Q: What is the target?

A: CyaY from Myxococcia, a frataxin-family protein involved in iron-sulfur cluster assembly. The site is a face of its beta sheet, with neighbouring loops and a short helix.

Q: Here is the target sequence: MAASKYRERARQTMTAIVSAFDDVDADDVDVEEAGDVIHLRFRGGSRCVINTQSPVEQIWLAGEGRGWHFSYDETHGKWVSDKDSDEELFAVIARITKNAVSIDLTF

The binder, a nanobody numbered sequentially along its chain, starts as: QVQLQESGGGLVQAGGSLRLSCVASGRTFRIDEMVWFRQAPGKERKFVAAIEDGGTRYAESVKGRFTISRDNAKNTVHLQMNSLKPEDTAVYYCHSLIFELAEQYWGKGTQVTVSS

Predicted structure:
Amino acid sequence: MAASKYRERARQTMTAIVSAFDDVDADDVDVEEAGDVIHLRFRGGSRCVINTQSPVEQIWLAGEGRGWHFSYDETHGKWVSDKDSDEELFAVIARITKNAVSIDLTF
Amino acid sequence: QVQLQESGGGLVQAGGSLRLSCVASGRTFRIDEMVWFRQAPGKERKFVAAIEDGGTRYAESVKGRFTISRDNAKNTVHLQMNSLKPEDTAVYYCHSLIFELAEQYWGKGTQVTVSS
Repeated sequence: MAASKYRERARQTMTAIVSAFDDVDADDVDVEEAGDVIHLRFRGGSRCVINTQSPVEQIWLAGEGRGWHFSYDETHGKWVSDKDSDEELFAVIARITKNAVSIDLTF
Repeated sequence: QVQLQESGGGLVQAGGSLRLSCVASGRTFRIDEMVWFRQAPGKERKFVAAIEDGGTRYAESVKGRFTISRDNAKNTVHLQMNSLKPEDTAVYYCHSLIFELAEQYWGKGTQVTVSS
């Protein structure tokens, strides 16, 4: 049953990420969603990719020359990095976006 | 452009060995993370093994039998599969995340068939 819970939770999370850019000008951030992958392309040329990784029940992210693997923390209700539990998925996306185009995202 | 190509699959008797390779081609990049997944007919894709600078990881079902390694000079990752079992029968896919490109890549897969 964990796989079914993971799939629904990951779907909701990926939707929330795309929706966070609804009011953002496409000239600042071009958002492309294809299947289980979101590509962010920022003005200035930098990029971020976010994808689901169902076999390990994670969400993976690459950006700023780094990579993250996020697992869902049931106790705190958030996706946390498997290397640093202080790094949370939405906060990392918000930071990358702020660094790239000076936009404050809210989720 | 980066492409991943798996090789080394085939038909083998239970208890035998195979060595898979995944070669990255295109522009020369550091491979930051390489992962092997497998998918048996009618089943979901499953994690097998991964390698990155922080070390290696293995699915519990393959620990002690499979070894992942990499040769950075050749942009190649290997999966040595020993003591093969019929349940290891699957298409094996390599997957790479290249941090510099903020991009992920999948190979087309190589078939491994383990007969009883």

How do they meet?

A: All structures and binding effects here are computed, not measured. The binder's Glu33, Val35, His95 and Leu97 surround the target's Trp60. Its CDR3 loop also reaches the target's His39, Asn51 and Arg66, while its framework covers Pro55 and Val56.

Q: Tighter or looser binding after E33I/V35I/E103M?

A: Far looser, by prediction. The binder's Glu33 and Val35, in CDR1, lie against the target's Trp60, and Glu33 and Glu103 hydrogen-bond to its His69 and His39. Isoleucine and methionine side chains cannot make those bonds, a plausible cost, but the variant has no reliable pose to inspect.

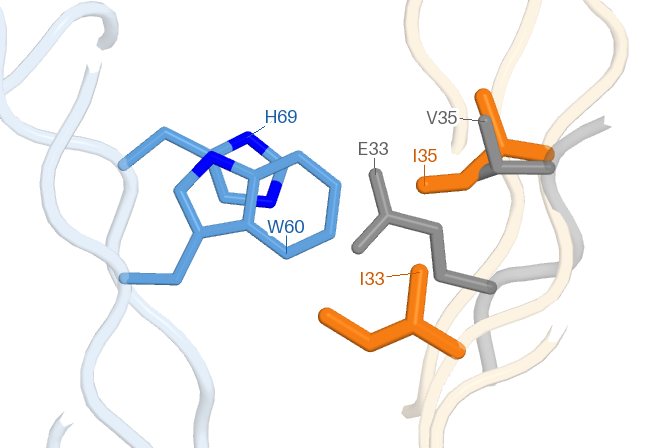
E33I and V35I beside Trp60 and His69, with old side chains gray, new ones orange and target residues blue. Here and below, any dashes link polar atoms that lie close in one sampled model; the discussion ignores those that don't recur across predictions.

Q: Suppose R57K/L97M were present. Would this be a poorer binder?

A: No, a better one is predicted. In CDR2, Arg57 only grazes the target's Trp60 and His69, whereas lysine forms a salt bridge with its Asp82. In CDR3, flexible Met97 keeps leucine's contacts with Trp60 and Ala62 and adds Leu61. Either change could help, and both enter the parent sequence.

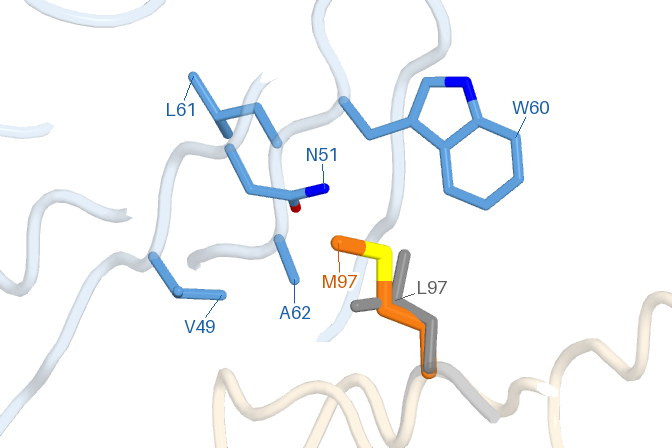
L97M near the target's Trp60, Leu61 and Ala62.

Q: Does E33D/F99Q improve affinity?

A: No, predicted affinity drops sharply. The parent's Glu33 bonds to the target's His69, and its Phe99, in CDR3, covers Gly65 through Gly67. The variant shortens the acid and removes the ring, but without a trustworthy pose neither can be blamed.

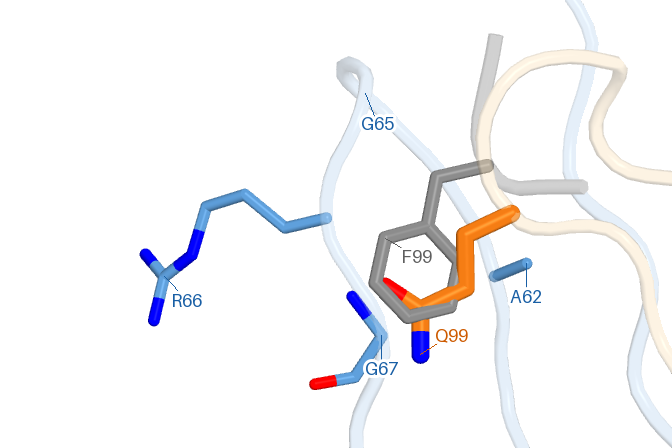
F99Q near the target's Gly65, Arg66 and Gly67.

Q: What happens to binding with F99Q/E103D?

A: It weakens in the model. Asp103 keeps the bond to the target's His39, but Gln99 loses Gly65, and contacts with Pro55 and Cys48 slip elsewhere. A flat ring may suit this glycine-rich stretch better than an amide.

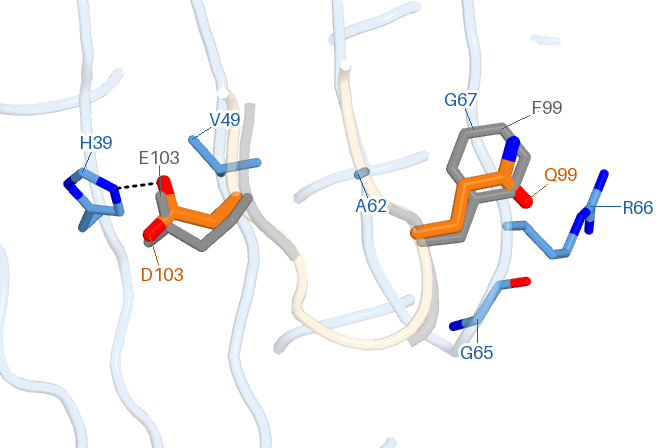
F99Q and E103D with the target's His39, Gly65, Arg66 and Gly67.

Q: Tighter or looser after E103I/Q104T?

A: Looser, computationally. Ile103 gives up the hydrogen bond to the target's His39, and the shorter Thr104 only brushes Asn51, where glutamine rests against it. The end of CDR3 seems to lose its grip.

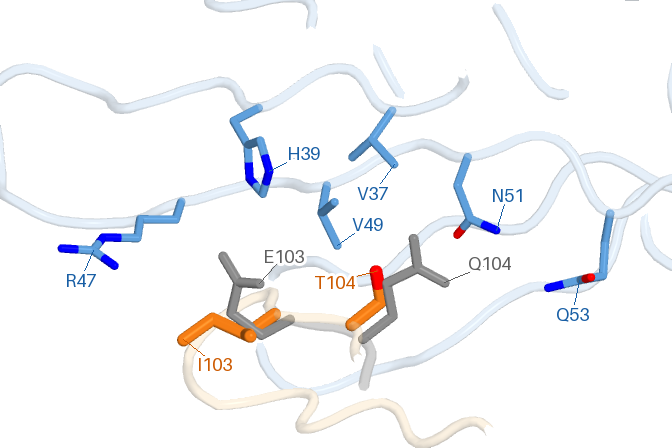
Q104T and E103I near the target's His39, Val49 and Asn51.

Q: Would E33D/M34A/Q104V make a poorer binder?

A: No, a far better one is expected. Asp33 keeps the bond to the target's His69 and now nestles against both that ring and Trp60. Ala34 skims Trp60, where methionine has no steady contact. Val104 keeps Asn51 and adds a hydrophobic partner, the target's Val37. Smaller side chains may allow a closer fit, though the credit cannot be divided. All three join the parent sequence.

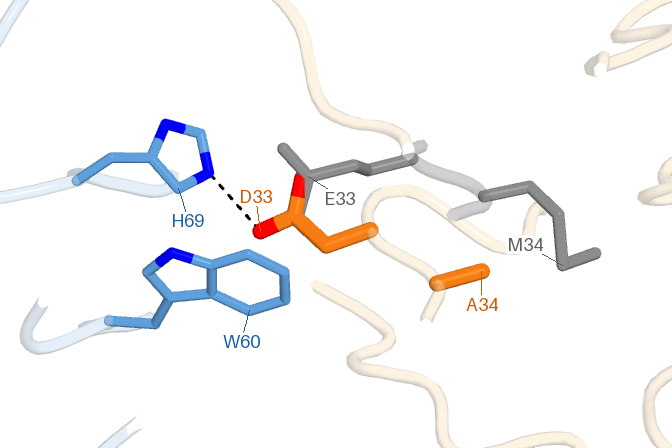
E33D and M34A beside the target's Trp60 and His69.

Q: Tell me whether A34Y/I51W improves affinity.

A: No, computed affinity falls steeply. Both small residues lightly touch the target's Trp60, but neither aromatic replacement makes steady contact, and the binder's Asp33 loses its packing against Trp60 and His69. These positions probably point into the nanobody, where bulk could distort CDR1 and CDR2.

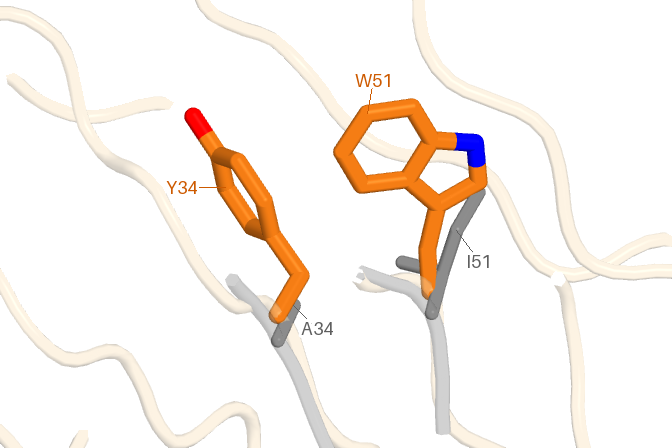
A34Y and I51W, with the old binder laid onto the new pose and no target residue close enough to draw.

Q: And if we go with D33E/E52D?

A: Predicted binding gets much weaker. Glu33 holds the target's His69 but loses Trp60. Asp52 trades glutamate's contacts with both rings for a salt bridge to the target's Lys83, which the binder's Asp53 loses. That looks like sacrificed packing with no net gain in charge pairing.

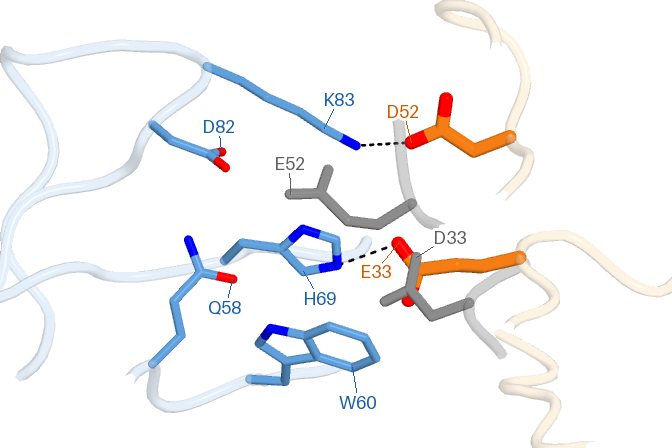
D33E and E52D among the target's Trp60, His69, Asp82 and Lys83.

Q: Tighter or looser with D33T/M97L?

A: Much looser, the model says. Both replacements keep their predecessors' partners, so their own contacts don't explain it. Elsewhere, the binder's Glu52 leaves Trp60, Val104 leaves Val37, and Lys57 loses a hydrogen bond to the Pro55 backbone, suggesting a shifted fit.

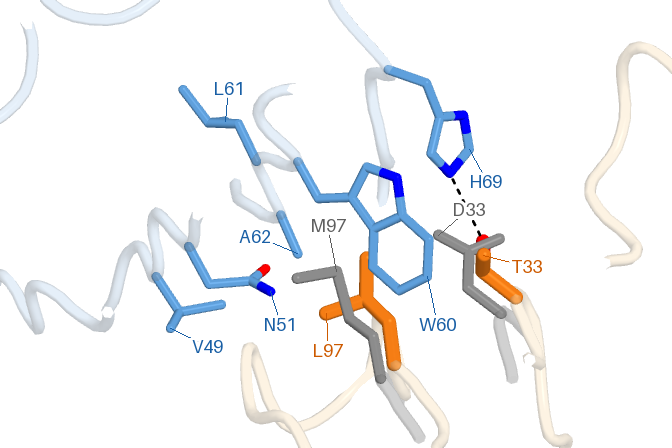
M97L and D33T near the target's Trp60, Ala62 and His69.

Q: Suppose we have D53S/E103D. Is the binder poorer?

A: No, it is predicted to be about as good. Ser53 gives up the salt bridge to the target's Lys83, which therefore seems dispensable, and Asp103 still bonds to His39. This hints that F99Q caused the earlier F99Q/E103D loss. The parent sequence stays.

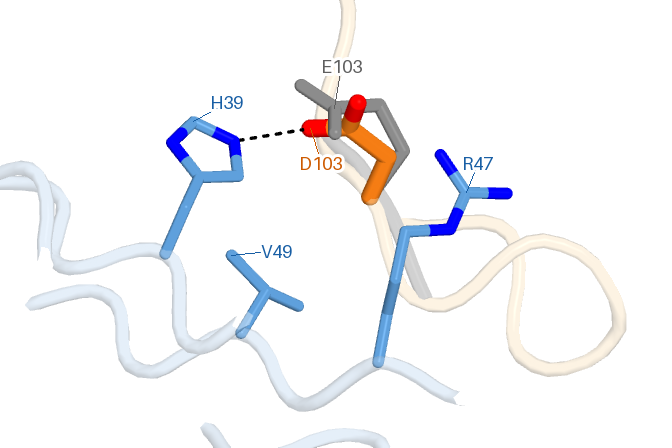
E103D near the target's His39, Arg47 and Val49.

Q: Does affinity improve with E52D/F99L/L101I?

A: No, modelled affinity drops a long way. Asp52 bonds to the target's His69 but loses Trp60 and stays near the like-charged Asp82, while the binder's Asp53 loses Lys83. Leu99 keeps Arg66 and Gly67 and adds Ala62, and position 101 hardly touches Arg47 either way. Both E52D variants lose the same Trp60 contact, making that change a suspect.

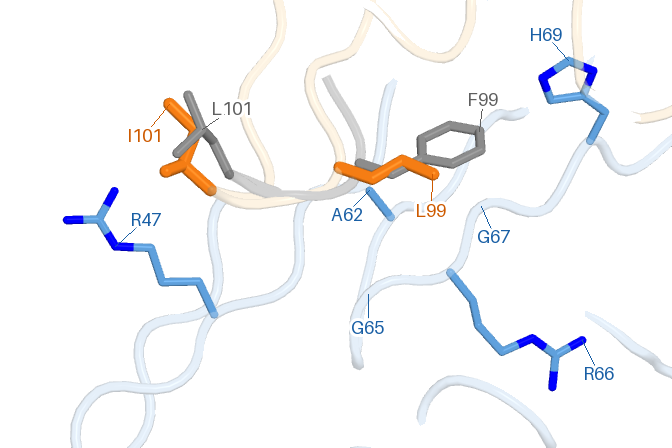
F99L and L101I near the target's Arg47, Ala62, Arg66 and Gly67.

Q: What does M97F/L101F/E103Y do to binding?

A: It becomes far weaker in the prediction. Phe97 adds the target's Asn51 to Trp60 and Ala62, but Phe101 remains peripheral and Tyr103 abandons His39. The binder's Glu52 also leaves Trp60. The lost hydrogen bond, crowding by the rings, or both may be responsible.

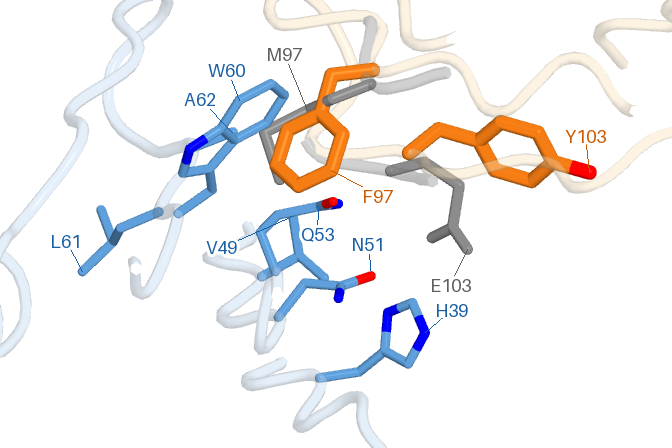
M97F and E103Y with the target's His39, Asn51, Trp60 and Ala62.

Q: Tighter or looser after F29D/M97L?

A: Far looser, as computed. Position 29 has no steady target contact either way, and Leu97 keeps Trp60 and Ala62, so direct contacts say little, though the binder's Val104 again loses Val37. Phe29 may support CDR1 from within, and both returns to Leu97 fare badly.

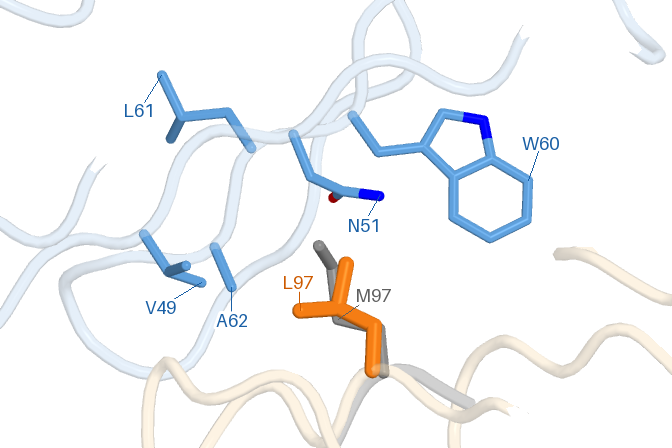
M97L beside the target's Trp60, Leu61 and Ala62.

Q: Would the binder be poorer with E52T/G54T?

A: No, better by prediction. Thr52 keeps the target's Trp60 and His69 while removing a negative charge near its Asp82, probably easing repulsion. Gly54 has no steady contact, but threonine there hydrogen-bonds to Asp82 and leans on Asp82 and Lys83. Both changes pass into the parent sequence.

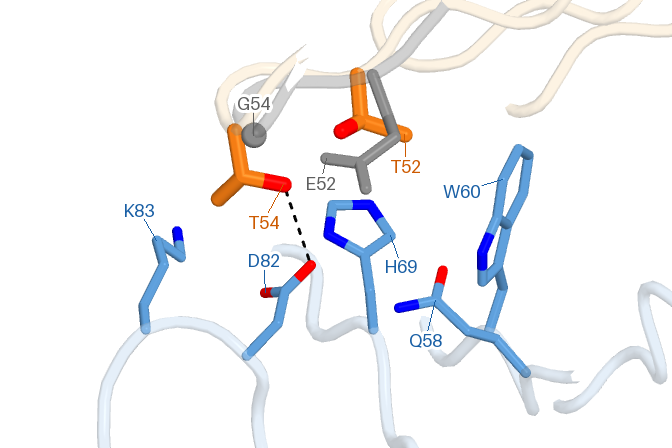
E52T and G54T among the target's Trp60, His69, Asp82 and Lys83.

Q: Does T52G/D53G raise affinity?

A: No, expected affinity drops. Gly52 loses the target's Trp60 and scarcely reaches His69. Gly53 swaps the Lys83 salt bridge for a backbone bond to His69, and the binder's Thr54 loses its bond to Asp82. Glycines remove packing surface and may leave CDR2 too floppy.

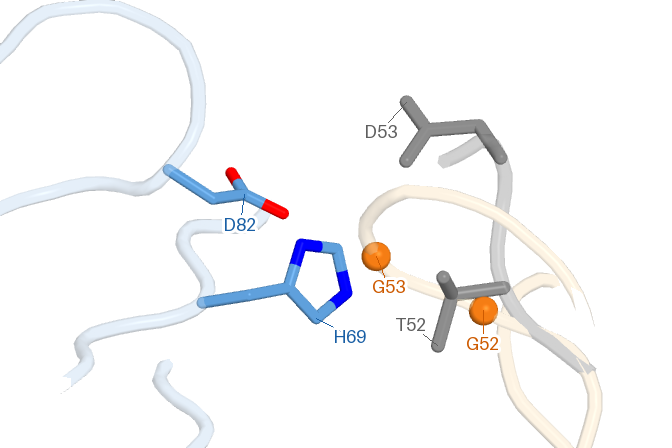
D53G and T52G near the target's His69 and Asp82, with the old binder laid onto the new pose.

Q: What happens with D53N/F99D?

A: Modelled binding weakens greatly. Asn53 loses the salt bridge to the target's Lys83. Asp99 touches Arg66 and bonds to the Gly67 backbone instead of covering it, while the binder's Thr52 leaves Trp60. Since D53S/E103D tolerates losing that bridge, the missing ring is the likelier cause.

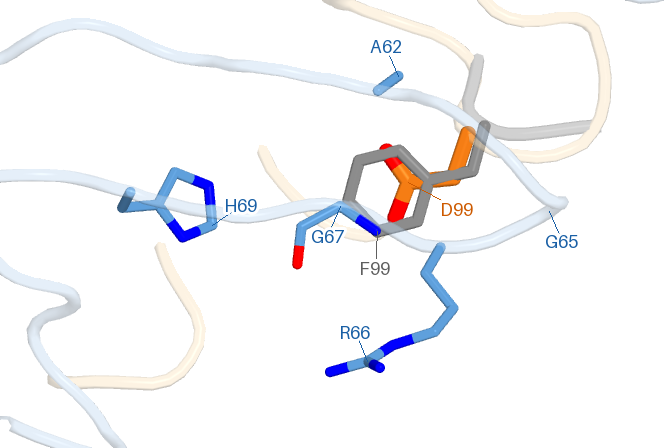
F99D near the target's Gly65, Arg66 and Gly67.

Q: Which design is best overall?

A: The one carrying E33D/M34A/E52T/G54T/R57K/L97M/Q104V, predicted to bind far better than the start, with a confidently modelled interface.

Its sequence is: QVQLQESGGGLVQAGGSLRLSCVASGRTFRIDDAVWFRQAPGKERKFVAAITDTGTKYAESVKGRFTISRDNAKNTVHLQMNSLKPEDTAVYYCHSMIFELAEVYWGKGTQVTVSS

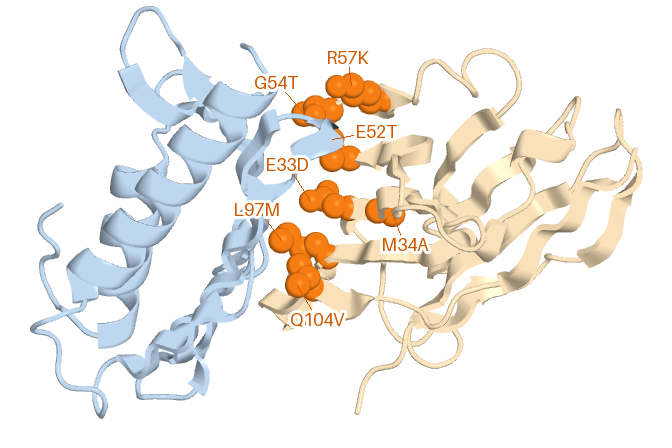
The whole final complex, with the target pale blue, the binder pale orange and side chains that differ from the start as orange spheres.

Q: What does this target want from a binder?

A: The predictions favor a close fit around the target's Trp60, supplied by the binder's Asp33, Val35, Thr52 and Met97, with Asp33 also bonding to His69. Near the target's Asp82 they favor small, neutral polar residues, such as Thr52 and Thr54. Lys57 and the framework's Phe37 and Phe47 hold the target's Pro55 region.

In CDR3 they favor Phe99 against the target's Arg66 and Gly67, an acid at 103 for His39, and compact, hydrophobic Val104 for Val37 and Asn51. The binder's salt bridge from Asp53 appears optional.

They disfavor bulk at binder positions 34 and 51, aspartate or glycine at 52, leucine at 97, polar replacements at 99 and hydrophobic ones at 103. Because every variant combines changes, each single-position preference remains an inference.